The target is a CdiI immunity protein domain-containing protein: MSLELPPEGEPVGFRPSDLPHHATDPGVEAFFRYALSHEFVRDLPEYRADTRRVGPVFGRHLREAFEYLLRERPCDVIDWSRLTRVAFEDEARLYDYLRGVFDHLFGDRPEPPVPPDPEAPPPDWVDLLWS

The starting design is a 67-residue minibinder: MSPEEQEYIRIRSAYYLEKVFNLVMEKKAKEAHEAYEEFKKEVPIPPNLEFVVILKERFLKRVEEDQ

A model of the two together, with the target as the first chain:
């Protein structure tokens, strides 16, 4: 069964190719898609250490990708769920979380933010998406 | 590096990263290791792939710990 196309005149939702450095640094999309995935996001402090060990170029690329996300807010909860399989209740919670991740990776936040529990019931909009 | 070479490396590294990830999710440790070895043989590791390699190694480590 084909998915329905979005309405005419509106952009298709956020795509990883919209991220700064996507074309030249495969680690940027990989960080969002896999390190922040529902399966591995619990290891975020380890990925912070990995980012620092890789070095300042990757760190700068990733920081700029986060700055883009936080500034432009291009990603809604559906886009984020498609990318990471983590379902936030609404955009406010998503972007509060992303700010927390940014502060943990690059700022003074000593503990990672807590994402939604993957074992908890999904938000209501997940059922509406499939209905 | 040329744009064409960058695109090839991006596509192949993304292919192998997804392949290893899915095999880890399926708890197929040997197959995940084999896919990672194929990746290392087929894709030169330029400096901008180091995080991708780290991710693949952590995926393999996770599946071994779940054994």
């Amino acid at each position: 069964m084909s998915l329905e196309l979005p309405p005419e005149g509106e952009p298709v939702g956020f795509r990883p190719s919209d991220l700064p450095h996507h074309a030249t640094d495969p680690g940027v999309e990989a960080f969002f898609r896999y390190a922040l995935s529902h399966e591995f996001v619990r290891d975020l402090p380890e990925y912070r250490a990995d980012t620092r060990r890789v070095g300042p170029v990757f760190g700068r690329h990733l920081r700029e990708a986060f700055e883009y996300l936080l500034r432009e807010r291009p990603c809604d909860v559906i886009d984020w769920s498609r990318l990471t399989r983590v379902a936030f209740e609404d955009e406010a919670r998503l972007y509060d979380y992303l700010r927390g991740v940014f502060d943990h990776l690059f700022g003074d936040r000593p503990e990672p933010p807590v994402p939604p529990d993957p074992e908890a019931p999904p938000p209501d909009w997940v059922d509406l998406l499939w209905s | 590096m040329s744009p064409e070479e960058q695109e090839y490396i991006r596509i192949r590294s993304a292919y192998y990263l997804e392949k290893v990830f899915n095999l880890v999710m399926e708890k197929k440790a040997k197959e995940a290791h084999e896919a990672y070895e194929e990746f290392k043989k087929e894709v030169p590791i330029p400096p901008n792939l180091e995080f991708v390699v780290i991710l693949k190694e952590r995926f393999l480590k996770r599946v071994e710990e779940d054994q």

The site on the target combines helical residues, including the nonpolar P26, A30, F31, V54 and F58, the tyrosines Y34 and Y47, and the acidic E46 and D50, with loop residues such as H22 to D25, E39, F40 and D43. The binder meets it with helices 1 and 3.

Nothing here was made or tested in a laboratory; every structure and binding effect is a prediction. Each round modifies the parent, the best design so far.

## Round 1: F51Q

Is F51Q predicted to strengthen binding? No, it stays about the same. In helix 3, F51 lies against the target's F31, Y47, D50, V54 and F58, while glutamine keeps only F58. Elsewhere, binder K61 gains a salt bridge to E46, which may offset the lost packing. The parent stays.

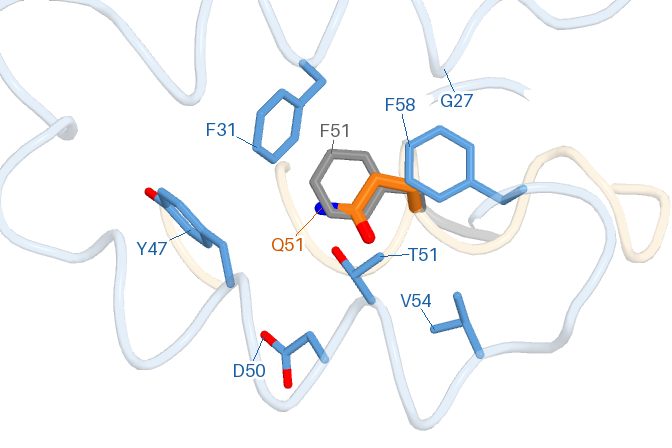
F51Q near F31, Y47, V54 and F58, with the old side chain gray, the new one orange and target residues blue. Throughout, dashed lines are the polar contacts of just the one model drawn; some don't hold up in repeat predictions, and the text doesn't count them.

## Round 2: E50V

Should the E50V variant bind worse than the parent? No, it is predicted to bind about as well. Glutamate and valine both rest on the target's V54 from helix 3, so the charge seems dispensable. E50 remains for now.

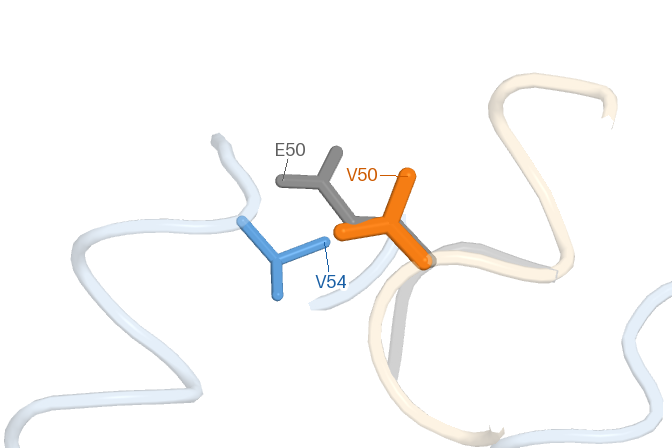
E50V beside the target's V54.

## Round 3: R62P

Is R62P predicted to improve on the parent? No, it is a step backward. From helix 3, R62 forms salt bridges with the target's E39 and D43, hydrogen-bonds to the E39 backbone and touches F40 and R42. The variant cannot be placed reliably on the target. Proline cannot make those polar bonds and may also distort the helix.

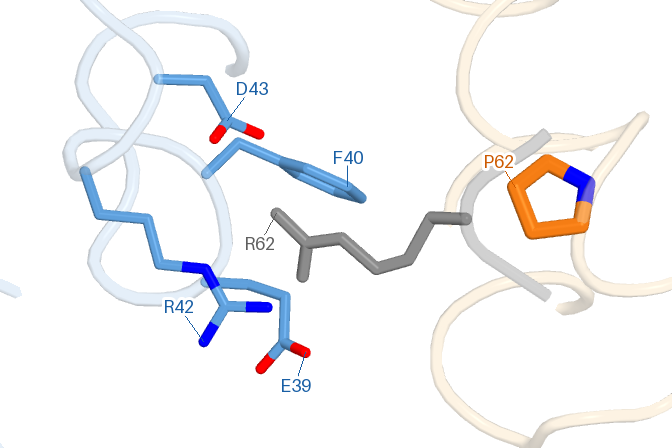
R62P laid onto the earlier design's pose, with target residues E39, F40, R42 and D43.

## Round 4: L49F and R62M

If L49F and R62M were made together, would predicted binding suffer? No, it would hold steady. In helix 3, F49 extends leucine's contact with the target's P26 to T24 and D25. M62 keeps F40 but gives up arginine's polar bonds and its closeness to the like-charged R42. Gains may balance losses, or proline's effect on the helix may have been the real problem earlier. Neither substitution is kept.

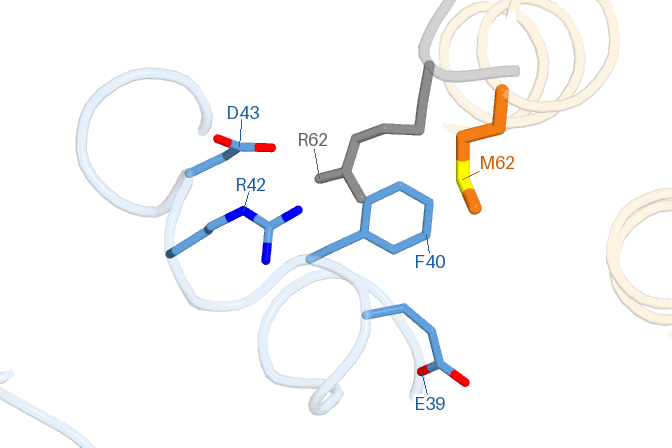
R62M near the target's E39, F40, R42 and D43.

## Round 5: F59T

Does F59T compromise binding? Yes, in the prediction it does. F59, in helix 3, nestles against the target's aromatic Y34 and F40, and with threonine no dependable binding pose emerges. This small, polar side chain probably cannot fill the ring's space, and it suits helices less well.

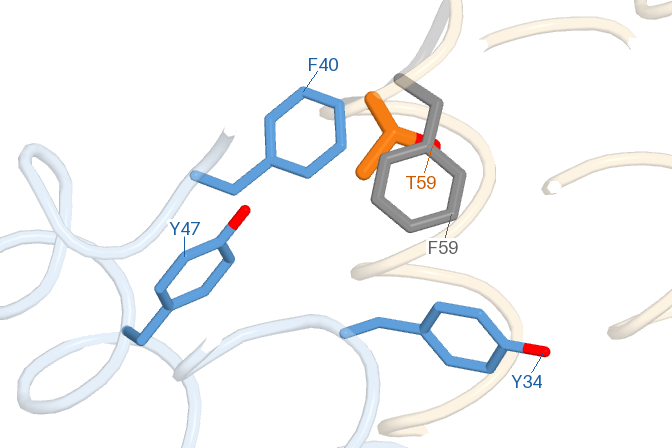
F59T with the target's Y34, F40 and Y47.

## Round 6: R58N

Suppose we need a binder at least as good as the parent. Does R58N clear that bar? Yes, it is predicted to match it. R58 in helix 3 forms salt bridges with the target's E46 and D50 and leans on Y47, while asparagine only grazes Y47 and D50. Arginine also sits near the target's positive R53, which may cancel some of its benefit. The parent stands.

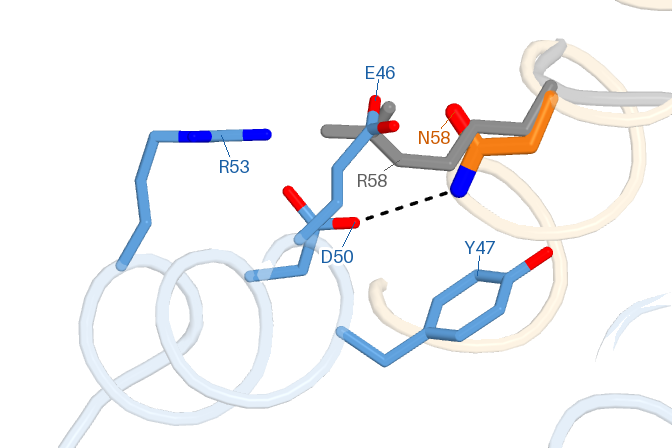
R58N among the target's E46, Y47, D50 and R53.

## Round 7: E18Q

Does E18Q strengthen predicted binding? No, it is essentially unchanged. E18 in helix 1 hydrogen-bonds to the target's Y34, and glutamine preserves that bond while adding some packing. A neutral partner apparently serves as well as a charged one. E18 is retained.

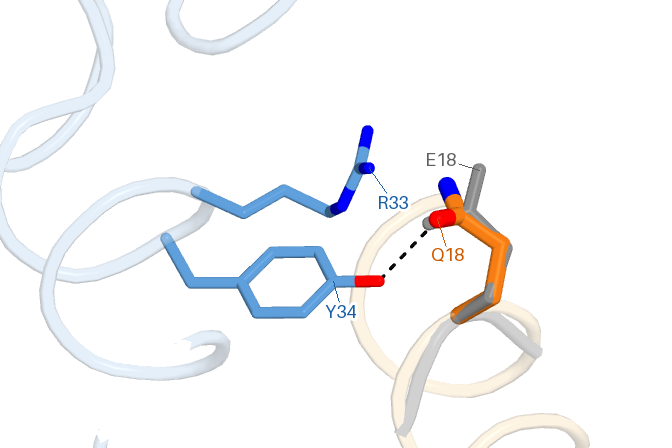
E18Q beside the target's R33 and Y34.

## Round 8: L55M

In deciding what to keep, should we expect L55M to bind worse than the parent? No, about the same. Leucine in helix 3 contacts the target's A30, A35 and Y47, and methionine trades A30 for Y34. Either nonpolar chain seems to fit, and leucine stays.

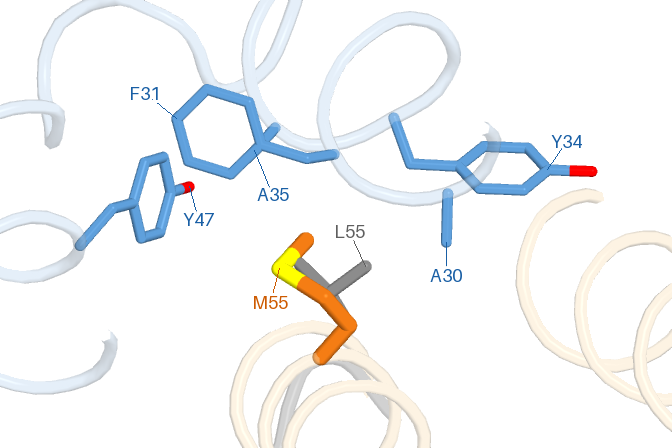
L55M among the target's A30, Y34, A35 and Y47.

## Round 9: F51R

Is the F51R variant predicted to be an improvement? No, it is a setback. Phenylalanine's contacts with the target's F31, Y47, D50, V54 and F58 give way to a complex too uncertain to interpret. Since neutral glutamine was tolerated, the likely trouble is a long, charged side chain in a mostly nonpolar pocket.

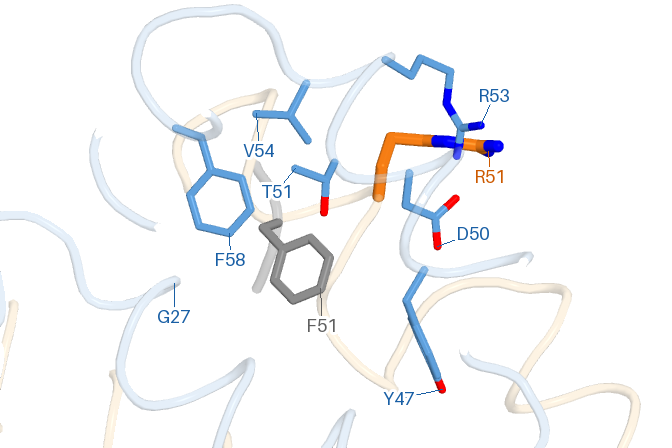
F51R laid onto the earlier design's pose, near the target's Y47, D50, R53, V54 and F58.

## Round 10: R58W

Would binding suffer with R58W? No, it is expected to stay level. Tryptophan gives up the salt bridges to the target's E46 and D50, but lies against A35, Y47 and D50 and hydrogen-bonds to D50. Binder E18 also gains a salt bridge to R85. The new contacts may compensate for the old, and the parent is unchanged.

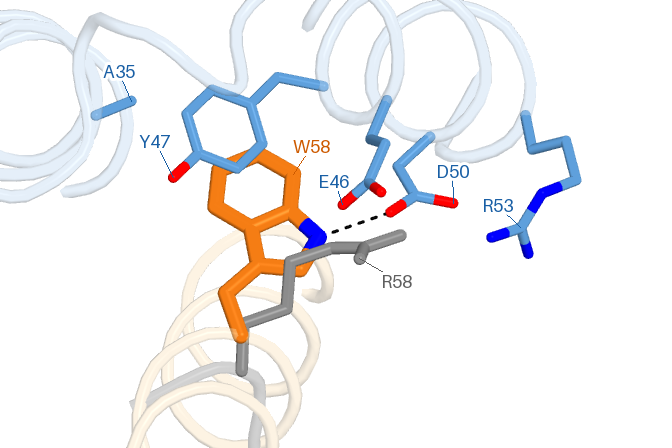
R58W near the target's A35, E46, Y47 and D50.

## Round 11: E50Y

Does E50Y compromise binding? It doesn't; it is predicted to strengthen it. Tyrosine only brushes the target's V54, where glutamate packed, so direct contact does not explain the gain. Nor does losing the charge alone, given valine's result. A small shift may help: binder S13, N48 and L49 now reach P26, V57 and D25 respectively, though N48 loses its hydrogen bond to the T24 backbone. This variant becomes the parent.

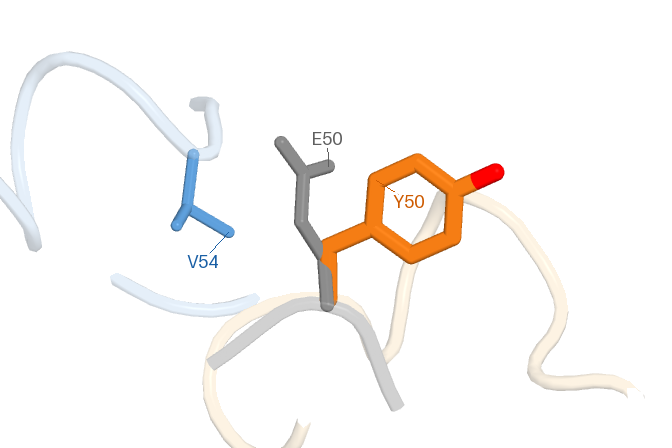
E50Y beside the target's V54.

## Round 12: S13T and R58K

Does the variant with S13T and R58K at least equal the parent? Yes, and it is predicted to surpass it by far. In helix 1, threonine keeps serine's contact with the target's P26 and brings an extra methyl group. K58 retains the salt bridges to E46 and D50 and the contact with Y47, without arginine's closeness to R53. Keeping attraction while shedding repulsion is a plausible benefit, but neither substitution can be credited alone. Both are carried forward.

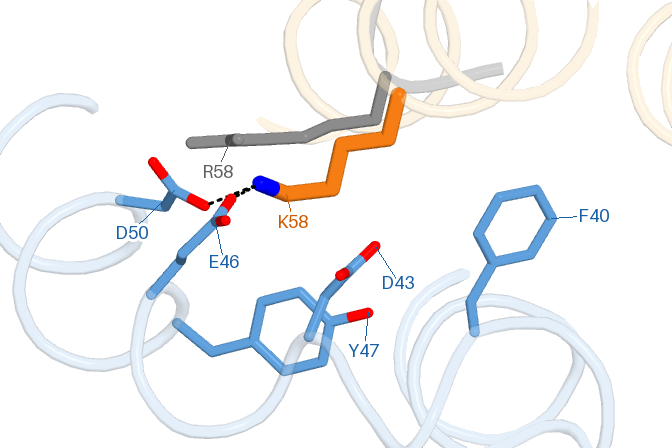
R58K with the target's E46, Y47 and D50.

## Round 13: R10S

Is R10S expected to strengthen binding? No, predicted binding gets far weaker. In the parent, R10 of helix 1 lies along the target's H22 and A23, whereas serine only skims P26. Binder T13 also loses P26, and F21 loses E39, suggesting that arginine's reach helps seat the whole helix. R10 stays.

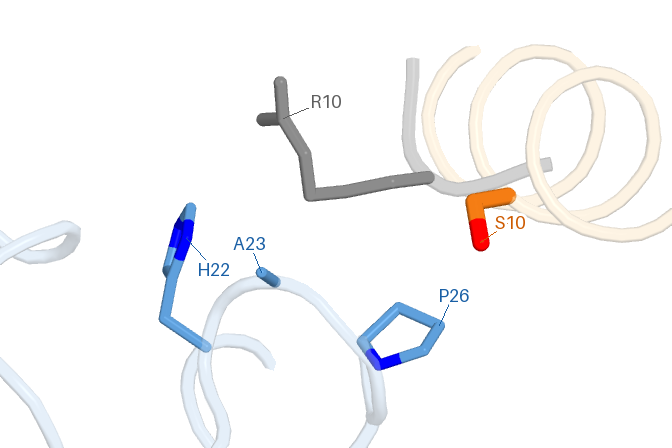
R10S near the target's H22, A23 and P26.

## Round 14: R10K and F51W

Should the variant with R10K and F51W bind worse than the parent? Yes, far worse by prediction. Lysine leaves the target's H22, hydrogen-bonding to the A23 backbone and touching P26, which binder T13 again loses. W51 adds G27 and D50 to phenylalanine's contacts with F31, A35, V54 and F58. Helix 1 may be unseated, or the larger ring may crowd its pocket. We cannot separate the effects, and both substitutions are dropped.

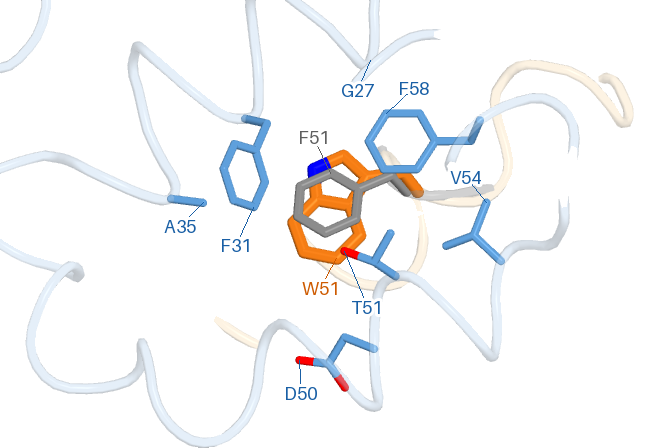
F51W among the target's G27, F31, A35, D50, V54 and F58.

## Round 15: K56F

Is K56F predicted to improve on the parent? Yes, by a large margin. Neither lysine nor phenylalanine at this helix 3 position makes a lasting contact with the target, so the effect is presumably indirect, perhaps through the binder's own packing. Binder F21 gains R85, M25 gains F40, and N48 regains its hydrogen bond to the T24 backbone, while F51 and L55 shed some contacts. This is the new parent.

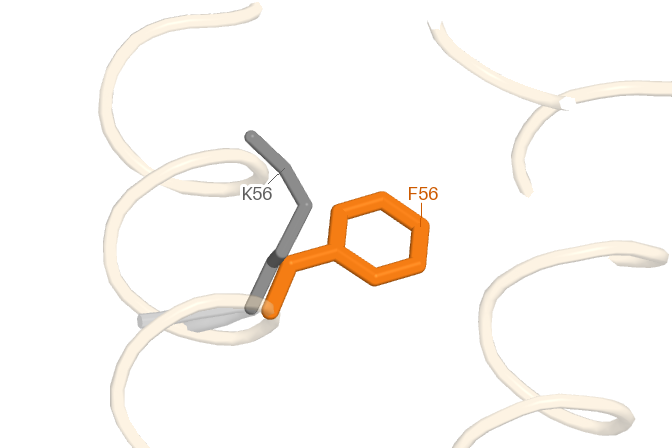
K56F, with no target residue close enough to be drawn.

## Round 16: F21Y and M25E

If F21Y and M25E were made, would binding suffer? No, it is predicted to hold steady. In helix 1, Y21 keeps phenylalanine's contacts with the target's Y34, F40 and R85 and adds hydrogen bonds to S37 and H38. E25 loses methionine's contact with F40, bonds to H38 and forms a salt bridge with R85, but sits beside the negative E39. Repulsion and the cost of displacing water may cancel the new bonds. The parent is kept.

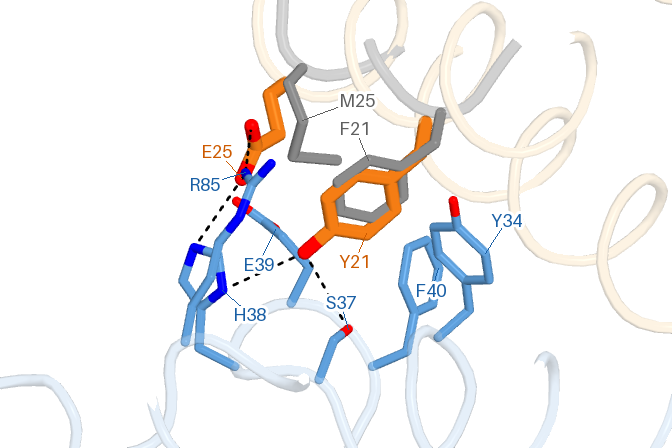
F21Y and M25E near the target's Y34, S37, H38, E39, F40 and R85.

## What the target wants

The best design carries S13T, E50Y, K56F and R58K, and is predicted to bind far better than the start: MSPEEQEYIRIRTAYYLEKVFNLVMEKKAKEAHEAYEEFKKEVPIPPNLYFVVILFEKFLKRVEEDQ

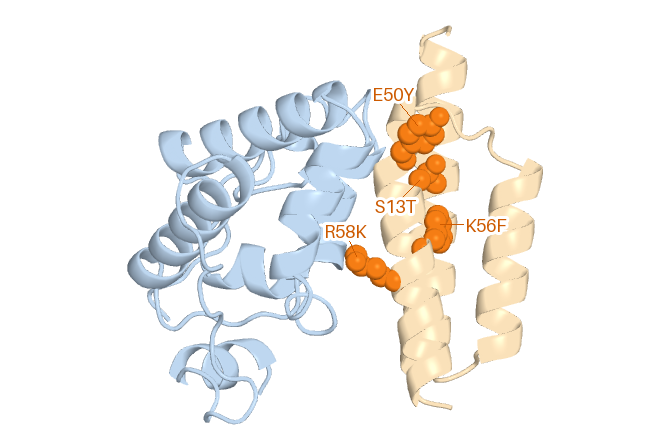
The final complex, with the target pale blue, the binder pale orange and side chains that differ from the start as orange spheres.

The predictions favor a nonpolar center, with binder F59, F21 and L17 gathered around the target's Y34, F51 against F31 and F58, and leucine or methionine at 55 against A35. Around it, they favor R10 along H22 and A23, a hydrogen-bonding side chain at 18 for Y34, and the pairing of T13 at P26 with K58 at E46 and D50. Aromatic residues at 50 and 56 also help, apparently indirectly.

The predictions argue against serine at 10, arginine at 51, threonine at 59, proline at 62, and the combination of K10 with W51. On this target, extra contacts alone do not ensure better predicted binding.